Our target was a YCII-related domain-containing protein, with this sequence: MQYALLIYGDEKAWEARDEQDRKATMEAHAKYAGLLQSRGAMLGGKELTNSSTATTVRNSGDVGVTDGPYAETAEQLGGFYLIEAPDLDAAIELAKQLPEPIVEVRPIVDNPEM

The starting binder was a nanobody of 121 residues: QVQLVESGGALVQPGGSLRLSCAASGFTFSSVESRWYRQAPGKEREWVAYINSDGGITSYEDSVKGRFTISRDDARNTVYLQMNSLKPEDTAVYYCAKLDQVEPFDFRTSWGQGTQVTVSS

In silico complex, binder last:
């Protein structure tokens, strides 16, 4: 079963990281990815740019295009891991080890075709 | 330029053994974790085995535990997969893989081209 681990955070805190903090963050995520790999759980990970680079398109009725993220919240989606786990409890245990403060565990729709 | 080249795939009888090799170049091999995957016809690619950068931690998919052994030779920039007690279900193209980190949690997998293992009488 596949899960998305959605990473949310305070973008000001992320941007305030100096070179040493960024190196430590790189190393912490490399170690986390190693944990995922050692369990065959690693499917991928992507980091998004700052929400100030987002564009929101609304397709209901007339098409609307606005600068910025859909939701203007204190914590913004910064990226995600995609993982394989046997069940939600296992996915949550993996999420608890992720080196970011806010992680949303979301089951991915299973498509049994093929 | 990262390159991974698998070799050692062959046709073998059930119960037989093979050793696969993955020759790596274009990066510092001794600092990198490695994995083997396999893909049977009509199936998704599946994880088989993992070895960490110093070789102290290994792990295996359940169906191959006790039969397959991953190892590394840092002097030769090579990862091995020793496959014993081979079964027809092990028939697949075998790939080695390296995970590259581009940003703190932005990862990219480098794959070899694969080597065919066929287990049949």
């Amino acid at each position: 079963m596949q899960y998305a681990l959605l990473i949310y955070g305070d973008e000001k805190a992320w941007e305030a990281r100096d070179e040493q903090d960024r190196k430590a963050t790189m190393e912490a995520h490399a170690k986390y990815a190693g944990l995922l790999q050692s369990r065959g759980a690693m499917l991928g990970g992507k980091e998004l740019t700052n929400s100030s680079t987002a564009t929101t398109v609304r397709n209901s009725g007339d098409v609307g295009v606005t600068d910025g993220p859909y939701a203007e919240t204190a914590e913004q989606l910064g990226g995600f891991y995609l993982i394989e786990a046997p069940d939600l409890d296992a996915a949550i245990e993996l999420a608890k080890q992720l080196p970011e403060p806010i992680v949303e565990v979301r089951p991915i729709v299973d498509n049994p075709e093929m | 330029q990262v390159q991974l080249v698998e070799s050692g795939g062959a046709l073998v009888q059930p119960g037989g053994s093979l050793r696969l090799s993955c020759a790596a170049s274009g990066f510092t091999f001794s600092s990198v974790e490695s994995r083997w995957y396999r893909q049977a016809p009509g199936k998704e690619r599946e994880w088989v085995a993992y070895i960490n950068s110093d070789g102290g931690i290994t792990s295996y998919e359940d169906s191959v535990k006790g039969r397959f052994t991953i190892s590394r030779d840092d002097a030769r920039n090579t990862v091995y997969l020793q496959m014993n007690s081979l079964k027809p279900e092990d028939t697949a193209v075998y790939y080695c893989a390296k995970l590259d980190q581009v940003e703190p949690f932005d990862f990219r997998t480098s794959w070899g081209q694969g080597t065919q293992v066929t287990v049949s009488s």

Residues are numbered sequentially along each chain, rather than by an antibody scheme. Every structure and outcome here was computed, and none was measured in an experiment.

The site combined a helical surface of the target, from Arg22 to Arg39, with neighboring strands. The nanobody's CDR1, CDR2 and framework gathered around target residues Gln37 to Gly40. Its CDR3 loop paired backbone to backbone with target Gly45 and Lys46, setting its own Phe105 and Phe107 between helix and strands.

The first step put glycine in place of Glu103 in CDR3, and the design ranked higher. The glutamate had formed a salt bridge with target Arg22, but it also sat against the negatively charged target Glu47. Glycine only grazed target Met26 and Glu47. Shedding an awkward side chain or freeing the backbone may have outweighed the lost salt bridge. This design became the current lead.

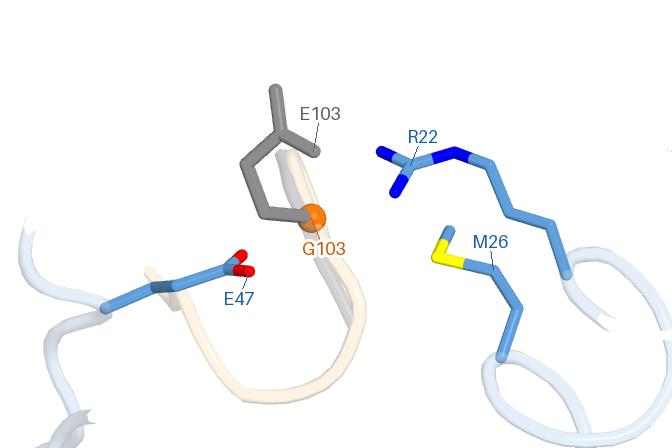
Glycine in place of Glu103 near target Arg22, Met26 and Glu47, with the old side chain in gray, the new residue in orange and the target in blue. Here and below, any dashes link polar atoms that lie close in one sampled model; the text counts only contacts that most of the models share.

With lysine in place of Gly103, the design ranked far lower than the current lead. Lysine rested against target Glu47, which glycine had hardly reached, but made no salt bridge. Since glycine beat both a negative and a positive residue, size or flexibility probably mattered more here than charge.

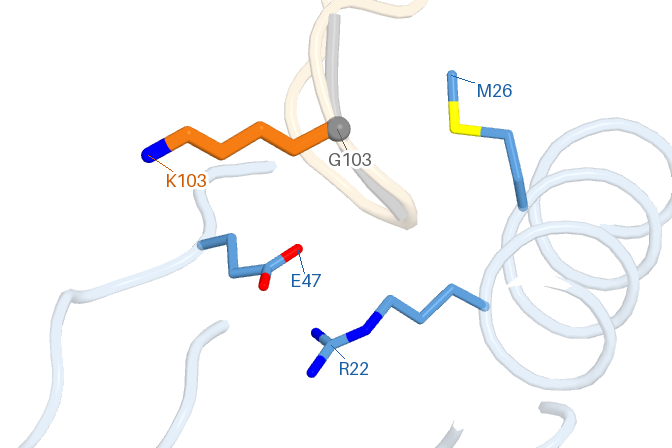
Lysine in place of Gly103, with target Arg22, Met26 and Glu47.

Glutamate in place of Gln101, also in CDR3, was strongly disfavored by the calculation. The glutamine had lain against target Met26 and Ala30 and hydrogen-bonded to the Met26 backbone. The variant could not be placed reliably on the target. One plausible reason is that glutamine's amide can donate a hydrogen bond to a backbone carbonyl, while a charged carboxylate cannot.

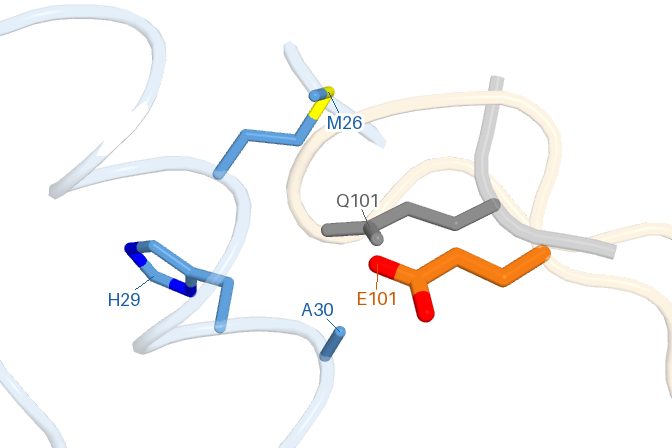
Glutamate in place of Gln101, with target Met26, His29 and Ala30.

Next came proline in place of Ser59 in CDR2 and alanine in place of Pro104 in CDR3, a pair that ranked worse. Proline still touched target Ser38 but lacked the serine's hydrogen bond to its backbone. Alanine gained a backbone hydrogen bond to target Glu47 while giving up packing against target Arg22, Thr25, Met26 and Glu47. Either loss could have been responsible, and neither mutation was kept.

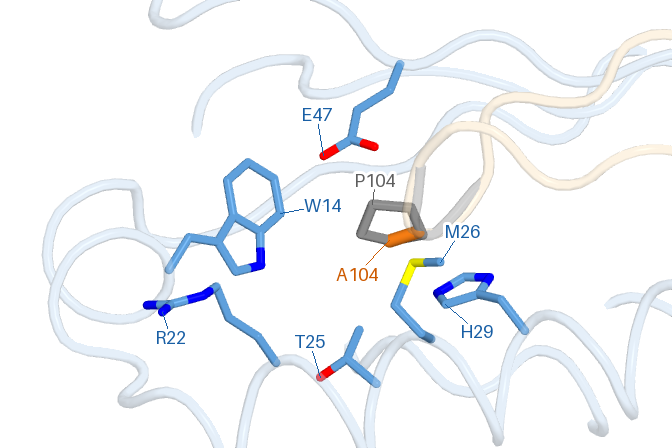
Alanine in place of Pro104, with target Arg22, Thr25, Met26 and Glu47 among its neighbors.

Aspartate in place of Ile57 left the ranking about where it was. Neither residue made a lasting contact with the target from this CDR2 position, which probably explains why so different a side chain was tolerated. The current lead kept its isoleucine.

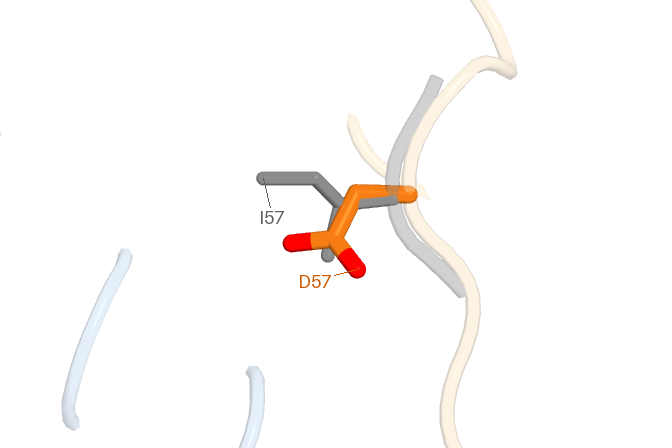
Aspartate in place of Ile57, with no target residue near enough to draw.

Glutamine in place of Ser59, together with arginine in place of Phe105, made the nanobody far less likely to bind, by the model. The phenyl ring had nestled among target Ile7, His29, Gly78, Gly79 and Tyr81. Arginine formed salt bridges with target Glu47 and Glu100, but it lost the glycines and the tyrosine and came near the positive target Arg17. Glutamine, meanwhile, dropped the hydrogen bond to target Ser38. The new salt bridges apparently could not repay the combined losses.

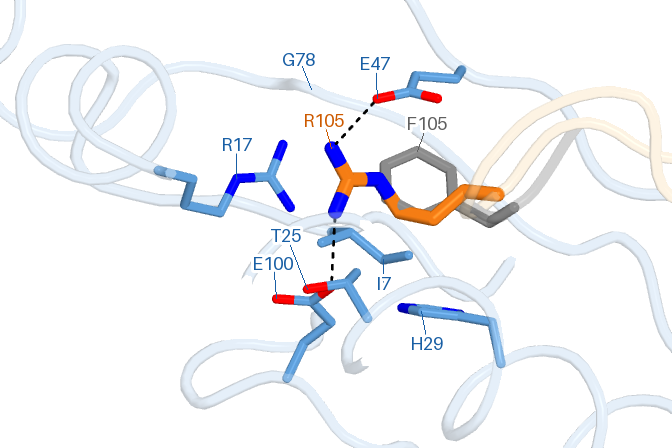
Arginine in place of Phe105, with target residues including Ile7, Arg17, His29, Glu47 and Glu100.

Asparagine in place of Tyr50 in CDR2 ranked far worse. The tyrosine had covered target Gln37 and Ser38, and without it the model found no convincing arrangement of the complex. A short polar side chain probably could not replace the broad surface that the ring offered the helix.

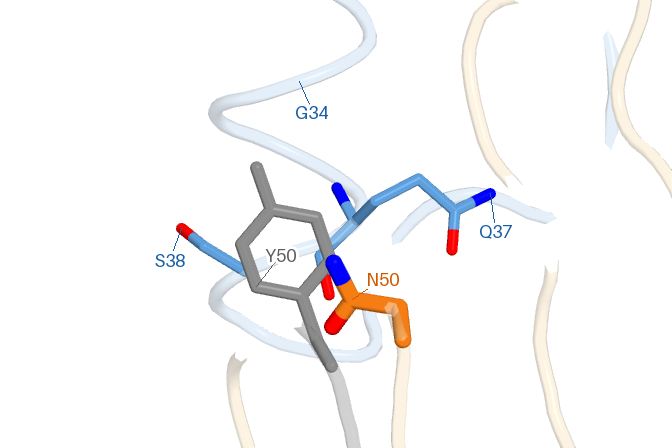
Asparagine in place of Tyr50, with target Gly34, Gln37 and Ser38.

The next step combined glutamine in place of Arg35 in CDR1 with tyrosine in place of Arg108 in CDR3, and the ranking was essentially unchanged. Glutamine preserved the packing and hydrogen bonding with target Gln37, suggesting that this contact did not require a charge. Tyrosine removed a positive charge near target Lys46 but found no stable partner. The pair was not carried forward.

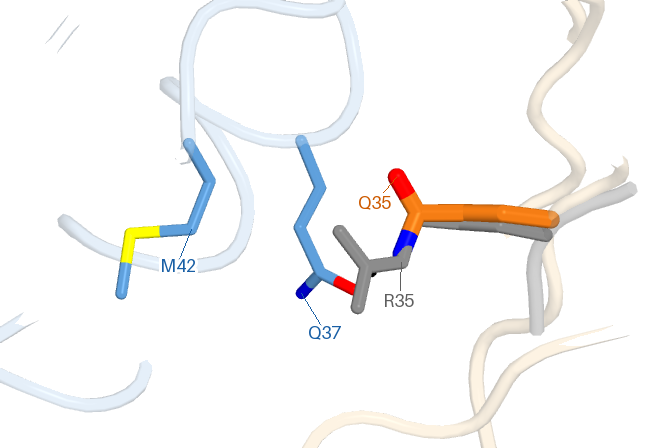
Glutamine in place of Arg35, with target Gln37 and Met42.

Valine in place of Arg108, on its own, was computed to be highly unfavorable. The arginine's only notable interaction had been its closeness to the like-charged target Lys46, yet the variant had no dependable binding geometry. The contacts did not explain this result.

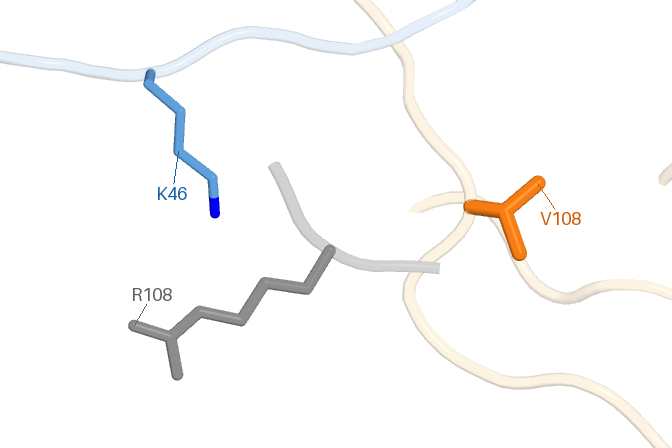
Valine in place of Arg108 near target Lys46, with the variant laid onto the earlier design's pose.

A design with serine in place of Tyr50 and methionine in place of Phe107 ranked far lower. In CDR3, Phe107 had pressed against target Ala33, Met42, Gly45 and Tyr81, while Tyr50 had covered target Gln37 and Ser38. With both rings gone, the nanobody's position became uncertain. Replacing Tyr50 alone had already been costly, so the methionine's share could not be judged.

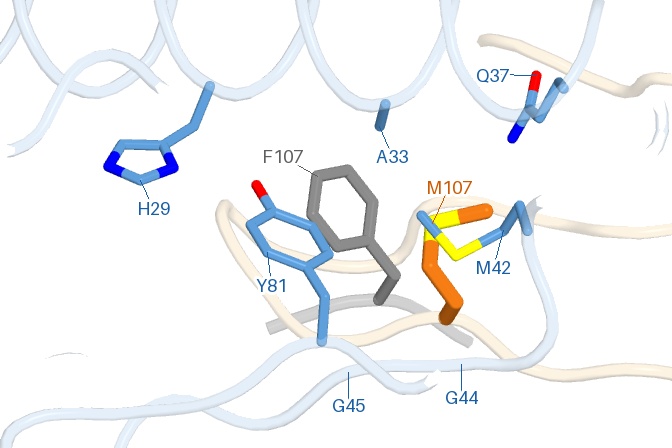
Methionine in place of Phe107, with target residues including Ala33, Met42, Gly45 and Tyr81.

The calculation disfavored tyrosine in place of Asp106. This CDR3 aspartate had made a salt bridge with target Lys46, whereas tyrosine merely leaned on the lysine. A complementary charge seemed to suit this spot better than extra surface, and the aspartate stayed.

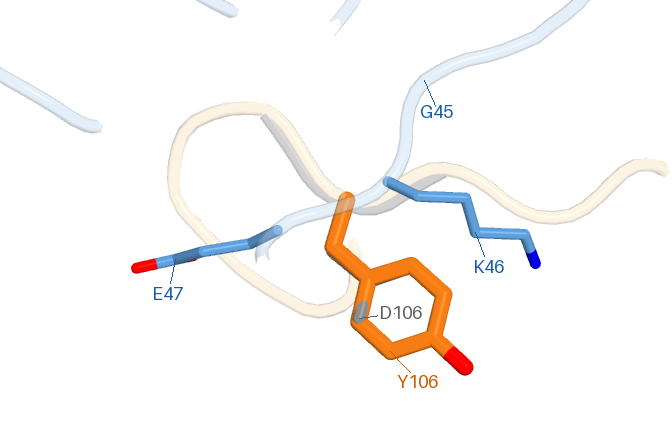
Tyrosine in place of Asp106, with target Gly45, Lys46 and Glu47.

Histidine in place of Leu99 made binding much less likely in the model. Near the start of CDR3, the leucine had fitted against target Gln37 and Met42, and the variant could not be docked with confidence. A polar, rigid ring may have been a poor match for the greasy methionine.

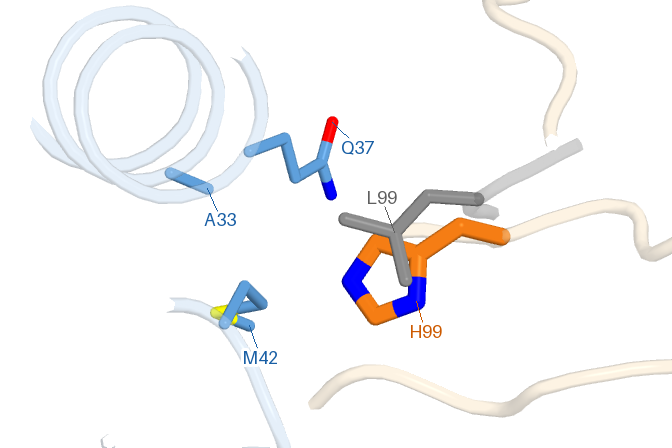
Histidine in place of Leu99, with target Ala33, Gln37 and Met42.

Phenylalanine in place of Asp100 came with threonine in place of Arg108, and this CDR3 pair ranked better. Position 100 had no persistent target contact before or after. Threonine only brushed target Lys46, removing the like charge beside it, and binder Arg35 gained a hydrogen bond to the backbone of target Met42. Charge relief alone was an unlikely explanation, since valine and tyrosine had removed that charge too. The loop's shape may have changed, but neither mutation could be credited separately. Both joined Gly103 in the current lead.

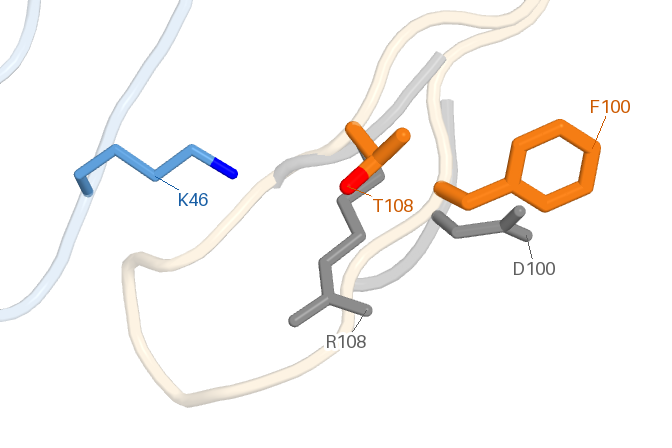
Threonine in place of Arg108 and phenylalanine in place of Asp100, with target Lys46.

Asparagine in place of Tyr50, now with valine in place of Pro104, ranked far below the current lead. Valine kept the proline's contacts with target Met26 and Glu47, added Thr25 and His29, and made a backbone hydrogen bond to Glu47. Asparagine, however, lost hold of the target, and the binder's framework Trp47 came away from target Arg39 and Gly40. Given its earlier result alone, the asparagine was the likelier cause.

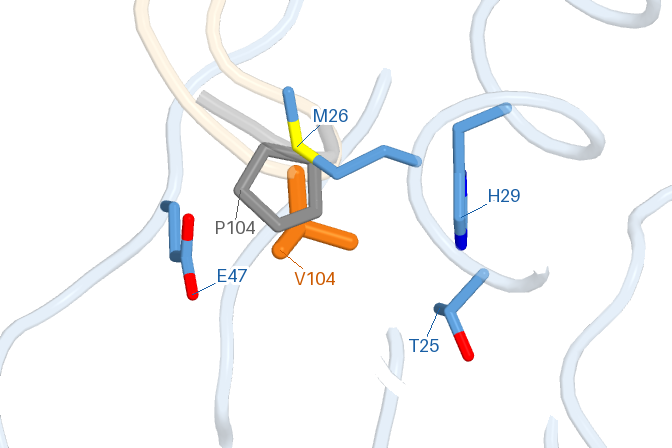
Valine in place of Pro104, with target Thr25, Met26, His29 and Glu47.

Threonine in place of Arg35 plus arginine in place of Asp106 was computed to be very unfavorable. Arg35 had hydrogen-bonded to target Gln37 and Met42, and Asp106 had paired with target Lys46. No trustworthy complex emerged for the variant. Threonine may have been too short to reach, and arginine may have repelled the lysine, but this step could not separate the two.

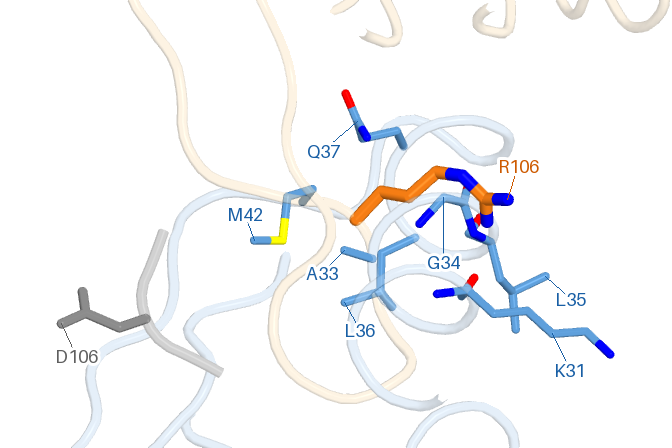
Arginine in place of Asp106, laid onto the earlier design's pose, with target residues including Ala33, Gln37 and Met42.

With tryptophan in place of Tyr50 and tyrosine in place of Phe107, the design ranked lower. Tryptophan still covered target Gln37 and Ser38. Tyrosine kept most of the phenylalanine's packing and added hydrogen bonds to target Tyr81 and the backbone of target His29. The contacts offered no clear reason for the decline, although burying a hydroxyl or accommodating a larger ring can carry a cost.

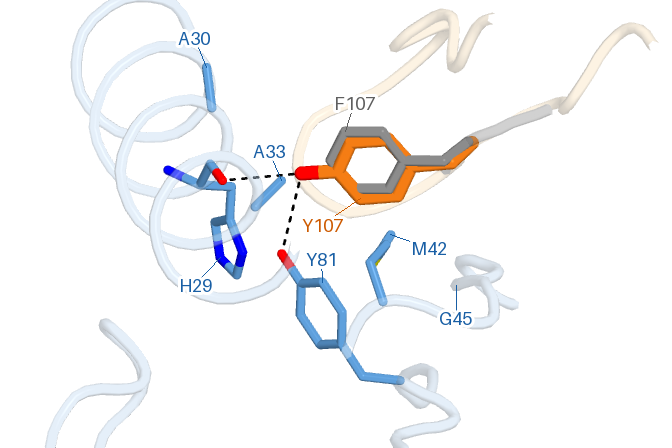
Tyrosine in place of Phe107, with target residues including His29, Ala33, Met42 and Tyr81.

Aspartate in place of Leu99, alongside valine in place of Pro104, was heavily disfavored by the calculation. Valine made the same contacts as before. Aspartate lost the leucine's packing on target Met42 and hydrogen-bonded to target Gln37, while binder Glu33 and Arg35 both lost their bonds to that glutamine. As with histidine, a polar residue at position 99 seemed to fit badly, though valine may have contributed.

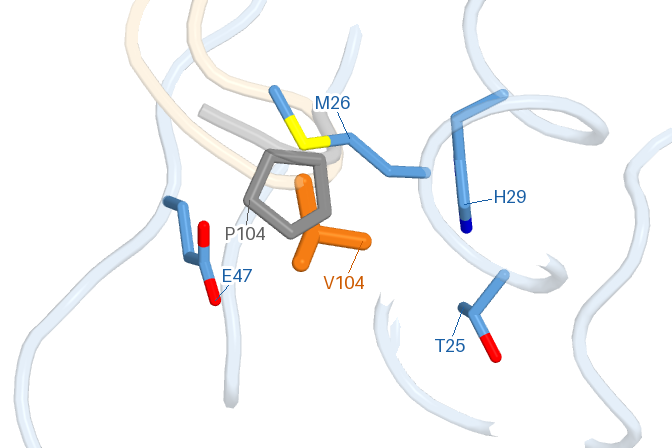
Valine in place of Pro104, beside target Thr25, Met26, His29 and Glu47.

Aspartate in place of Phe100 and glutamate in place of Gly103 restored two starting residues, and the result ranked worse. Position 100 still had no steady partner. Glutamate recovered its salt bridge with target Arg22, along with its uncomfortable closeness to target Glu47. This agreed with the first step, without isolating either mutation, and the current lead stood.

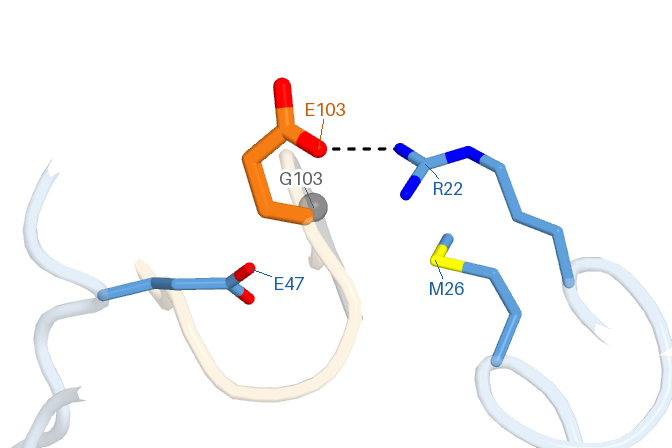
Glutamate in place of Gly103, with target Arg22, Met26 and Glu47.

Aspartate in place of Glu33 in CDR1, with tryptophan in place of Pro104, ranked higher. The shorter aspartate gave up a hydrogen bond to target Gln37 and only skimmed the helix. Where proline had touched target Met26 and Glu47, tryptophan spread across target Trp14, Arg17, Arg22, Thr25 and Met26 and hydrogen-bonded to the Arg22 backbone. The backbones of binder Trp104 and Phe105 also gained hydrogen bonds to target Glu47. The broad indole contact was a plausible source of the gain, but neither mutation was tested alone. Both were kept.

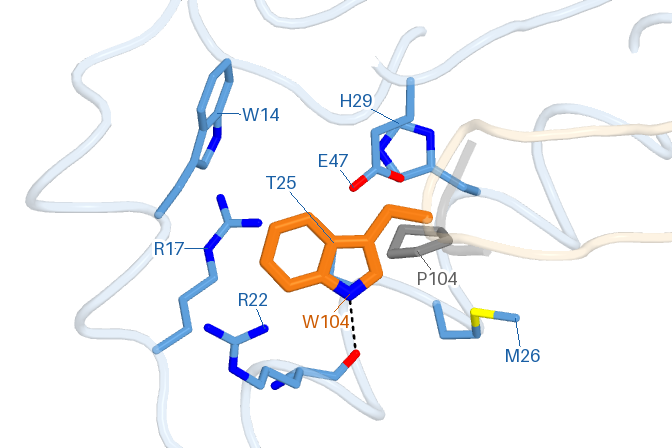
Tryptophan in place of Pro104, with target residues including Trp14, Arg17, Arg22, Thr25, Met26 and Glu47.

That design was the best overall. Carrying Asp33, Phe100, Gly103, Trp104 and Thr108, it ranked far above the start and had a confidently predicted interface. Its sequence was: QVQLVESGGALVQPGGSLRLSCAASGFTFSSVDSRWYRQAPGKEREWVAYINSDGGITSYEDSVKGRFTISRDDARNTVYLQMNSLKPEDTAVYYCAKLFQVGWFDFTTSWGQGTQVTVSS

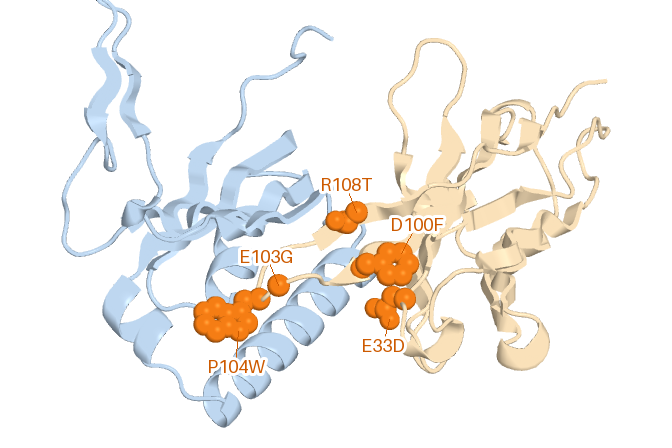
The whole final complex, with the target in pale blue, the binder in pale orange and the side chains that differ from the start as orange spheres.

So what did this target want from a binder? The predictions favored a CDR3 that paired with the target strand at Gly45 and Lys46, with phenylalanines at binder positions 105 and 107 and an aspartate between them to meet target Lys46. They also favored glycine at binder position 103, a hydrogen-bond donor such as glutamine at 101, and a nonpolar leucine at 99 against target Met42. Tryptophan at 104 extended the interface toward target Trp14, although it, like Asp33, Phe100 and Thr108, was favored only as part of a pair. Around target Gln37 to Gly40, the modelled interface rested on the rings of binder Tyr50 and Trp47 and on hydrogen bonds from binder Arg35 and Ser59.

The predictions argued against long charged residues at binder position 103, an acid at 101, polar residues at 99, small ones at 50, valine at 108 and loss of the negative charge at 106. They also counseled caution about trading well-fitted aromatic rings for new polar contacts, since designs that gained salt bridges or hydrogen bonds that way still ranked lower.